A glutamate on a surface helix, touched by four consecutive residues of the starting binder, marked the site on a Pseudomonadota alpha-ribazole phosphatase/probable phosphoglycerate mutase. The 77-residue minibinder laid its second helix against this target helix and paired its first strand with a neighbouring target strand. All structures and binding effects were computed with a model, and none was measured.

Target sequence: MSVTTFDLMRHGEPEGGRKFRGALDDPLSATGWAQMRAAVADVRPWDLVLSSPLRRCAEFAAELAERHELPLTVVPELREIGFGAWEGLRVREVEARYGEALTRFWRDAESYTPPGAEPIGEFDRRVATAWAQMQAIAAGRHALVVCHGGVIRLLLRQVLGLPLARIWRVDVPYAALSRVEVHPEPDGSALPVLVFHAGRVA

Starting binder: MDAIERTFERLAARFDPRERPRRFAVLFYLEAIRRGVLPPSTTLTAWPSPRPLPRGERSYSFPLDPDRHFNIRFTRN

Folding the sequences together gives this model.
């Protein structure tokens, strides 16, 4: 039985700067492309690429898979949490329009869903489905997974057993890479291990 | 010709699928979803193979070089 390895990558900065996006399908900015290309420039360990369907992930995933002649799979359940009415708004705009709702969301997303947004529990369940799908697709291989900050937090929740209320304590910078190894165990179960998260040395 | 085949042909007229087949596959996928031809829940798989996929509504295959084909498959769940 072979170890399955996942490198989880958050997309780089999208066009339009920092704002809530969710389903808003902005492409990568020039800065975002540079961030992602720099993050992978020195390494090529992957056997396949998995991606969110959103342009800010899928366009880079296609470029990288093309360069290294890798299989590419786009998994719809890897798309970012829907933010509904907050989509397109900067933090200051949400604070101005919705008062303390932003604080409620960061403190306890289970108790508050922005208008028209995806409830955090539904997001958690579909990311858990994506996690199982990725393990089957990548079994025994080393996959790059190009996705989103919310998705990575929930994947790390699956690995570490984080309570849903605490996922926002994990910071996920643009183009950050995190490695998870899934080790087969004698009883037929799998042991996921976080090897590093958004690592840097200086 | 059905809507998904028209989407393929429209893109192939602008982009040679053999030049950057993975980029083409993503463009095809996203355009098909934008036009409502594929549901947003669709999984795309795109890979090289020595063998073509059997032709089907959701399976596309084209030669890359004498020894390889490129396959595109859409799967619904």

The first candidate carried Arg23Leu in the binder's second helix, where the arginine had made a backbone hydrogen bond to target Glu66. It ranked far lower than the start and could not be placed reliably. Leucine retains the backbone, so the loss probably arose from the side chain.

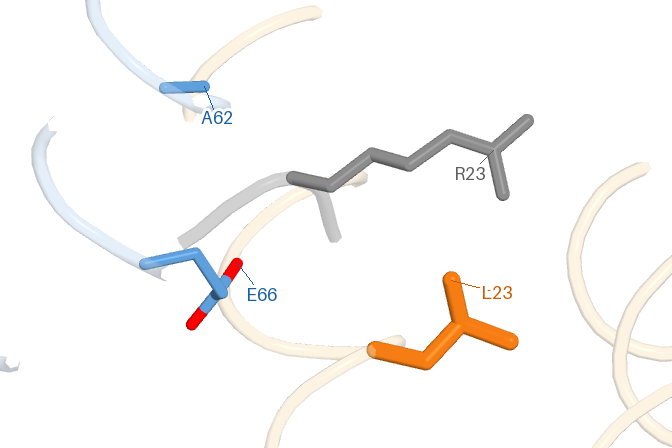
Arg23Leu laid onto the earlier pose, with the old side chain gray, the new one orange, and target Ala62 and Glu66 blue. These views use one predicted model apiece and draw its polar contacts as dashes; the description keeps to bonds found in a majority of the models.

Leu27Glu, one turn along, replaced a residue with no stable target contact. The swap was predicted to boost binding and gave the current lead. Glu27 formed a salt bridge with target Arg55, although it lay near target Glu59. Binder Arg23 also paired with Glu59 while approaching Arg55, and binder Arg22 reached target Ala62. The two complementary pairs apparently outweighed the nearby like charges.

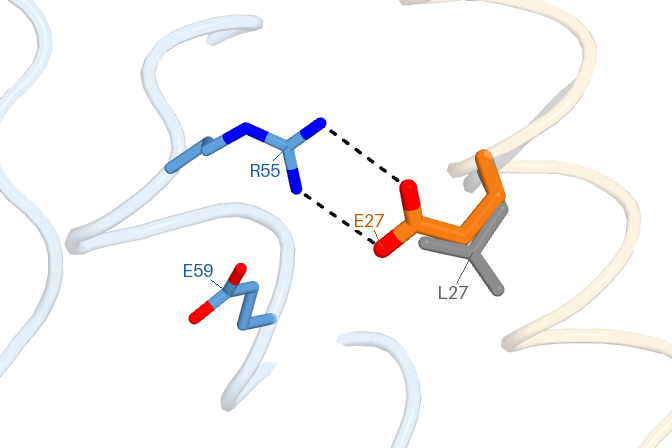
Leu27Glu with target Arg55 and Glu59.

Pro40Tyr altered a binder loop residue that grazed target Pro76. By the model, this candidate was far less likely to bind, and no dependable complex emerged. The loop may have been unable to accommodate a large ring.

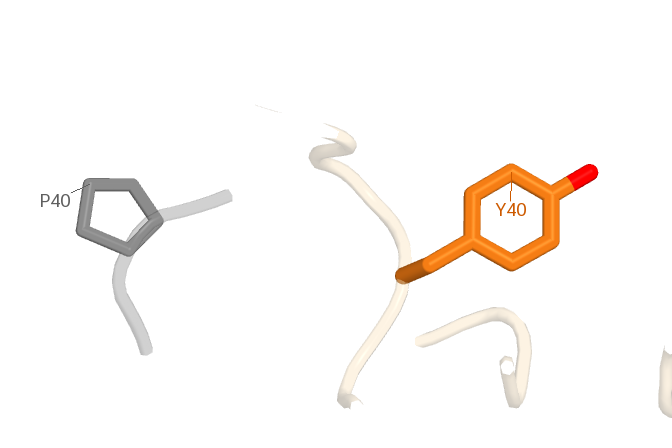
Pro40Tyr laid onto the earlier pose, with no target residue close enough to draw.

Arg22Lys+Tyr29Arg+Leu30Asn+Leu44Phe changed both helix and strand. Binder Arg22 had lain against target Ala62, Ala65, Glu66 and Glu69, forming a salt bridge with Glu66 and hydrogen bonds to the backbone of Ala65 and Leu70. Binder Tyr29 had touched target Pro53 and Val74, Leu30 had met target Arg55, and Leu44 had paired with target Val74. The candidate ranked far lower. Lys22 lost the arginine's salt bridge and its bonds to the target backbone, Arg29 left Pro53, and Asn30 left Arg55. The Glu27 salt bridge also disappeared, though Phe44 preserved strand pairing. Any of these losses could have contributed.

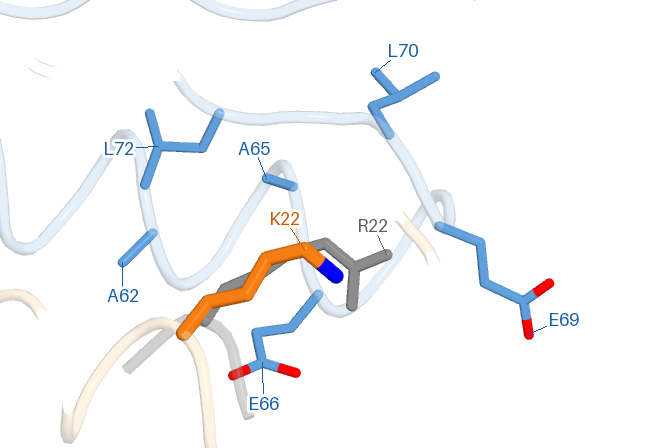
Arg22Lys with target Ala62, Ala65, Glu66, Glu69, Leu70 and Leu72.

In Arg20Glu+Tyr29Trp+Ser41Asn+Ala46Ile, the original loop residues Arg20 and Ser41 had brushed target Glu66 and Pro76, respectively. Tyr29 had rested on target Pro53 and Val74, and Ala46 had paired with the backbone of target Leu72. Predicted binding diminished sharply, leaving no trustworthy arrangement. Repulsion from Glu66 and crowding by the larger side chains were possible causes that could not be separated.

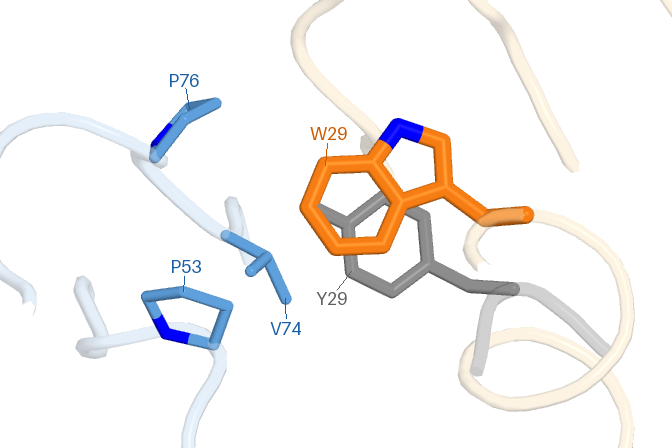
Tyr29Trp with target Pro53, Val74 and Pro76.

Glu5Asp shortened a side chain in the binder's first helix that had no lasting target contact. The ranking hardly moved, and the swap was not kept. Asp5 likewise stayed off the interface.

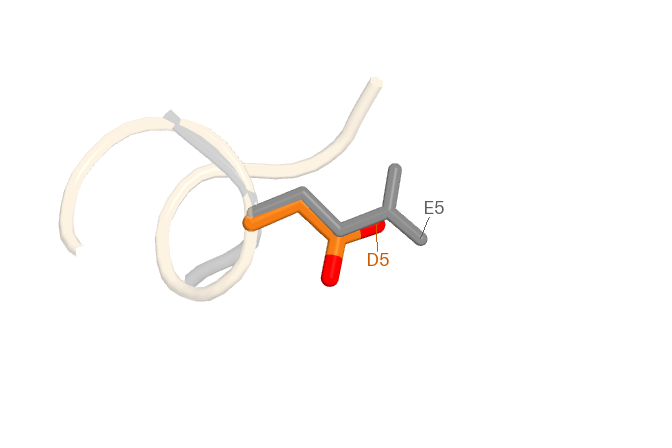
Glu5Asp, with no target residue close enough to draw.

Arg68His, in the binder's third strand, replaced a residue lightly touching target Glu69. This candidate was about as likely to bind as the current lead, by the model, and was set aside. Histidine made no stable contact, suggesting that the light touch had contributed little.

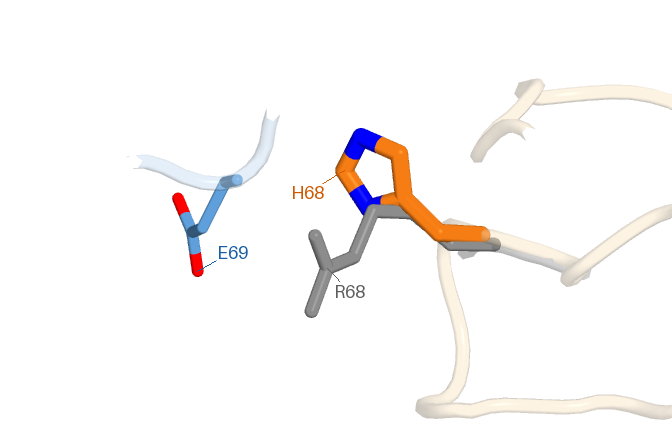
Arg68His with target Glu69.

Arg20Tyr+Arg22Met+Arg23Val+Ala46Leu removed three arginines around target Glu66 and enlarged the residue paired with target Leu72. It ranked lower. Tyr20 met Glu66, Val23 met target Ala62, and both Met22 and Leu46 reached Leu72, but the salt bridges to target Glu59 and Glu66 were gone. The added packing seemingly failed to compensate.

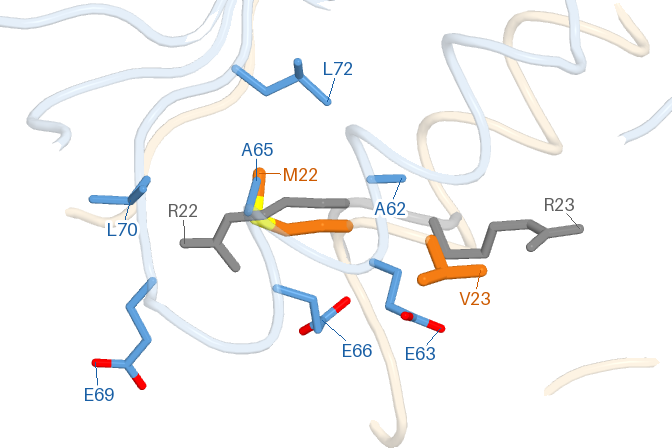
Arg22Met+Arg23Val with target Ala62, Glu63, Ala65, Glu66, Glu69, Leu70 and Leu72.

Ala46Tyr alone put an aromatic ring on the strand residue bonded to the backbone of target Leu72. The swap was predicted to diminish binding greatly, and the binder's placement became uncertain. The ring may have been too bulky to let the strands pair.

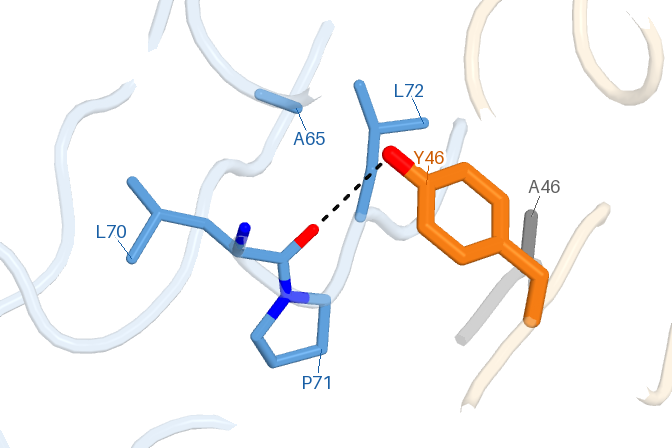
Ala46Tyr with target Ala65, Leu70, Pro71 and Leu72.

Pro66Asp changed a binder loop residue that had no consistent partner on the target. The candidate ranked higher and became the current lead, retaining Glu27. Asp66 found no partner either, so the contacts did not explain the gain.

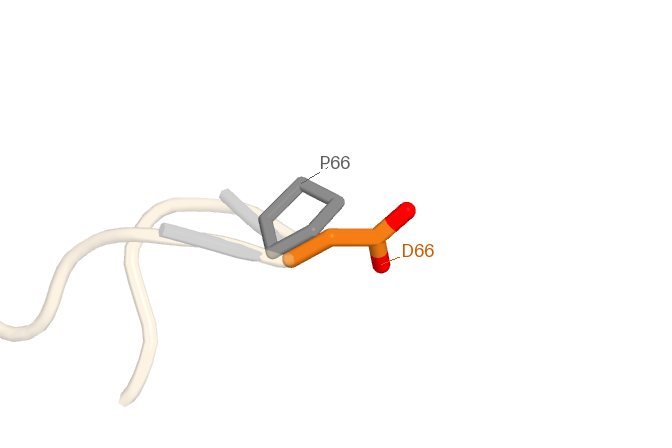
Binder Pro66Asp, with no target residue near enough to show.

Pro21Val+Arg22Pro+Leu30Lys+Thr42Tyr replaced two residues lying against target Glu66, the leucine on target Arg55, and a loop threonine skimming target Val74 and Pro76. The model found it far less likely to bind and gave no reliable complex. Proline at position 22 cannot donate the backbone hydrogen bond to Glu66, and Lys30 may have repelled Arg55, but neither swap was tested alone.

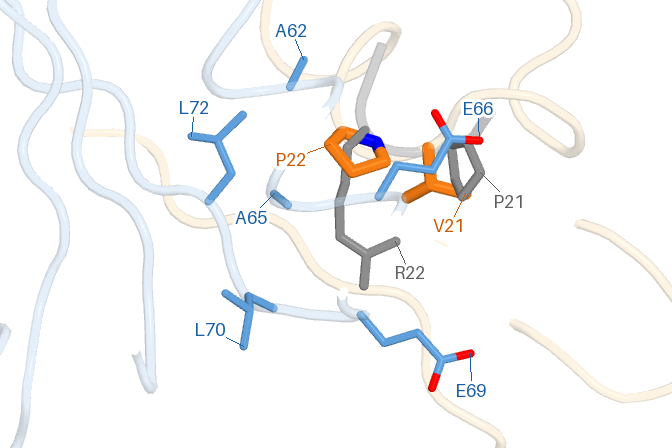
Pro21Val+Arg22Pro with target Ala62, Ala65, Glu66, Glu69, Leu70 and Leu72.

Ala46Leu next appeared by itself, at the alanine paired with target Leu72. It ranked lower. Leucine kept the backbone bond and added packing against Leu72, so no lost contact explained the result. Together with the tyrosine and isoleucine candidates, it suggested a preference for a small side chain here.

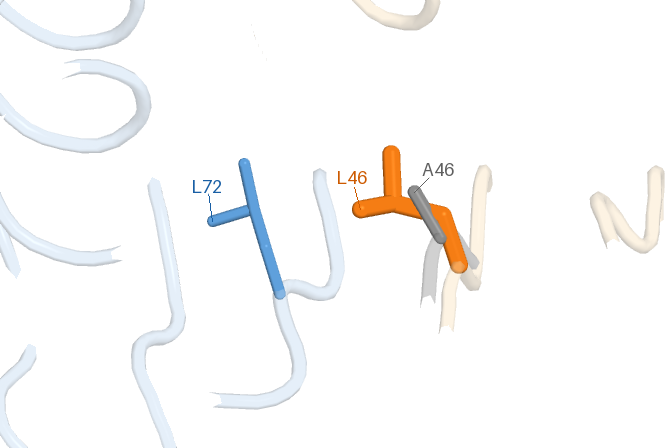
Ala46Leu with target Leu72.

Arg23Leu+Glu27Leu+Thr42Ile+Leu44Ala affected residues that had, respectively, bonded through the backbone to target Glu66, bridged to target Arg55, grazed target Val74 and Pro76, and paired with and covered Val74. Predicted binding diminished steeply, and no credible placement remained. Removing the helix charges and trimming the side chain over Val74 were both plausible causes.

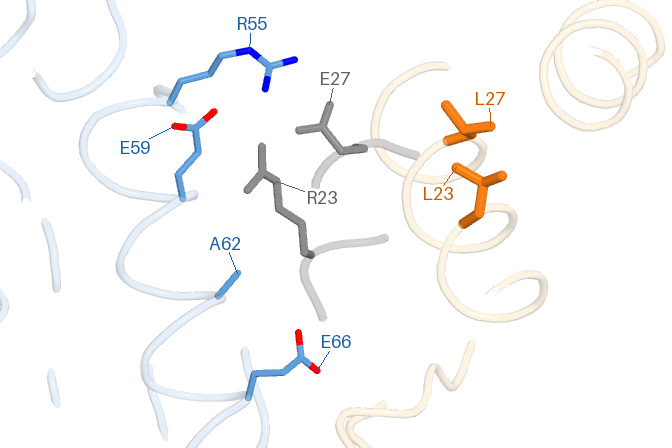
Arg23Leu+Glu27Leu laid onto the earlier pose, with target Arg55, Glu59, Ala62 and Glu66.

In Arg22Phe+Ala32Leu+Gly56Ser+Asp65Gly, only the arginine had made steady target contacts, through its network around Glu66. By the model, this candidate was more likely to bind, and all four swaps entered the current lead. Phe22 gave up the polar bonds and lay against target Ala62, Ala65, Glu66, Leu70 and Leu72. Binder Thr45 gained a hydrogen bond to target Thr73, while binder Arg23 lost its bond to Glu66. The ring probably suited this largely nonpolar patch, although the other three swaps, still off the interface, may have contributed.

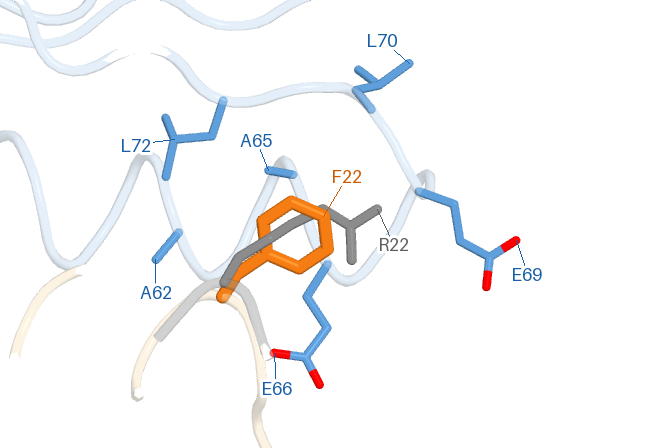
Arg22Phe with target Ala62, Ala65, Glu66, Glu69, Leu70 and Leu72.

Thr43Ser removed a methyl group from a first-strand residue hydrogen-bonded to target Gln133. Predicted binding was essentially unchanged, and threonine stayed. Serine only brushed target Val74, Val75 and Pro76, implying that the Gln133 bond was dispensable.

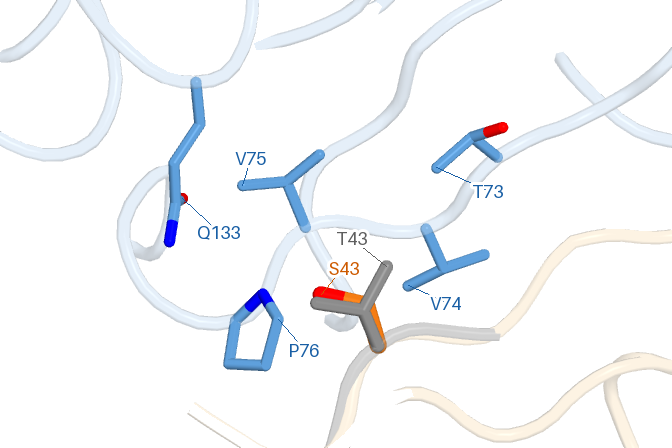
Thr43Ser with target Thr73, Val74, Val75, Pro76 and Gln133.

Arg20Asn+Thr43Val+Thr45Leu+Arg68Asn replaced an arginine grazing target Glu63 and Glu66, the threonines bonded to target Gln133 and Thr73, and an arginine that by then formed a salt bridge with target Glu69. The candidate ranked lower. Asn20 gained a hydrogen bond to Glu66 and Val43 met target Pro76, but the three earlier polar links vanished. Their combined loss likely outweighed the gains.

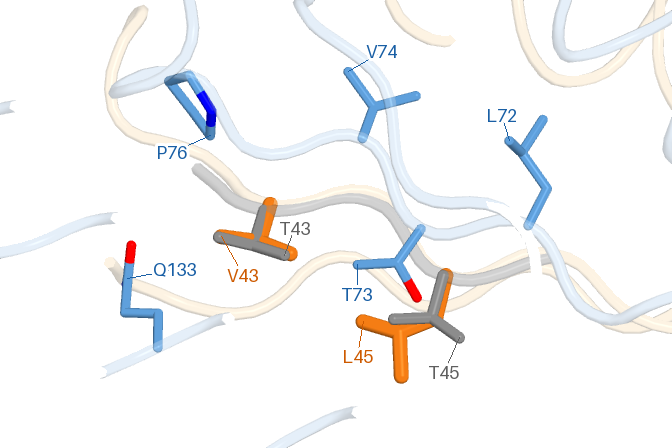
Thr43Val+Thr45Leu with target Leu72, Thr73, Val74, Pro76 and Gln133.

Pro40Ala changed the loop proline beside target Pro76. It ranked about level with the current lead and was not adopted. Alanine kept the same glancing contact, suggesting that the earlier tyrosine result reflected bulk more than the loss of proline.

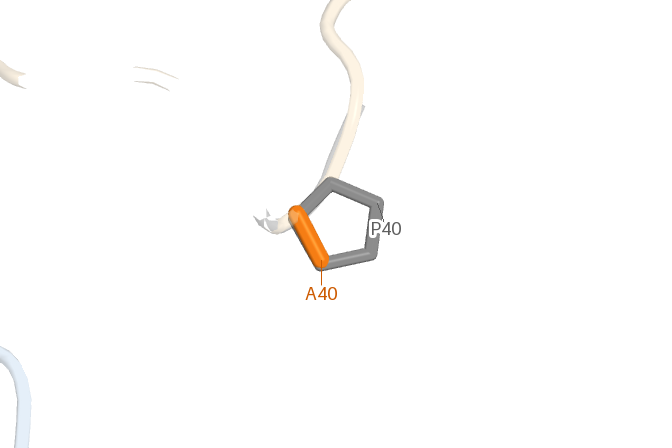
Pro40Ala, with no target residue close enough to draw.

The best design overall carried Arg22Phe+Leu27Glu+Ala32Leu+Gly56Ser+Asp65Gly+Pro66Asp. It ranked far higher than the start, and its interface was predicted with confidence.

Final binder: MDAIERTFERLAARFDPRERPFRFAVEFYLELIRRGVLPPSTTLTAWPSPRPLPRSERSYSFPLGDDRHFNIRFTRN

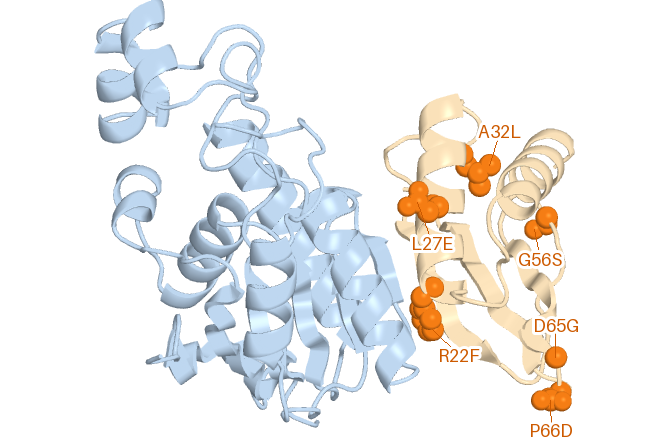
The final complex, with the target pale blue, the binder pale orange, and side chains that differ from the start as orange spheres.

The predictions favored a binder helix with complementary charges, Glu27 facing target Arg55 and Arg23 facing target Glu59. In the best design, that helix also placed an aromatic residue at position 22 between the target's helix and strand, with Pro21, Tyr29 and Leu30 resting on target Glu66, Val74 and Arg55. Alongside it, binder Leu44 and a small Ala46 paired with the backbone of target Val74 and Leu72, and binder Trp47 covered target Pro71. Polar residues at binder positions 43, 45 and 68 were favored as a group. The predictions argued against bulky residues at positions 40 and 46, leucine at position 23, and combinations that stripped away the salt bridges to target Arg55 and Glu59.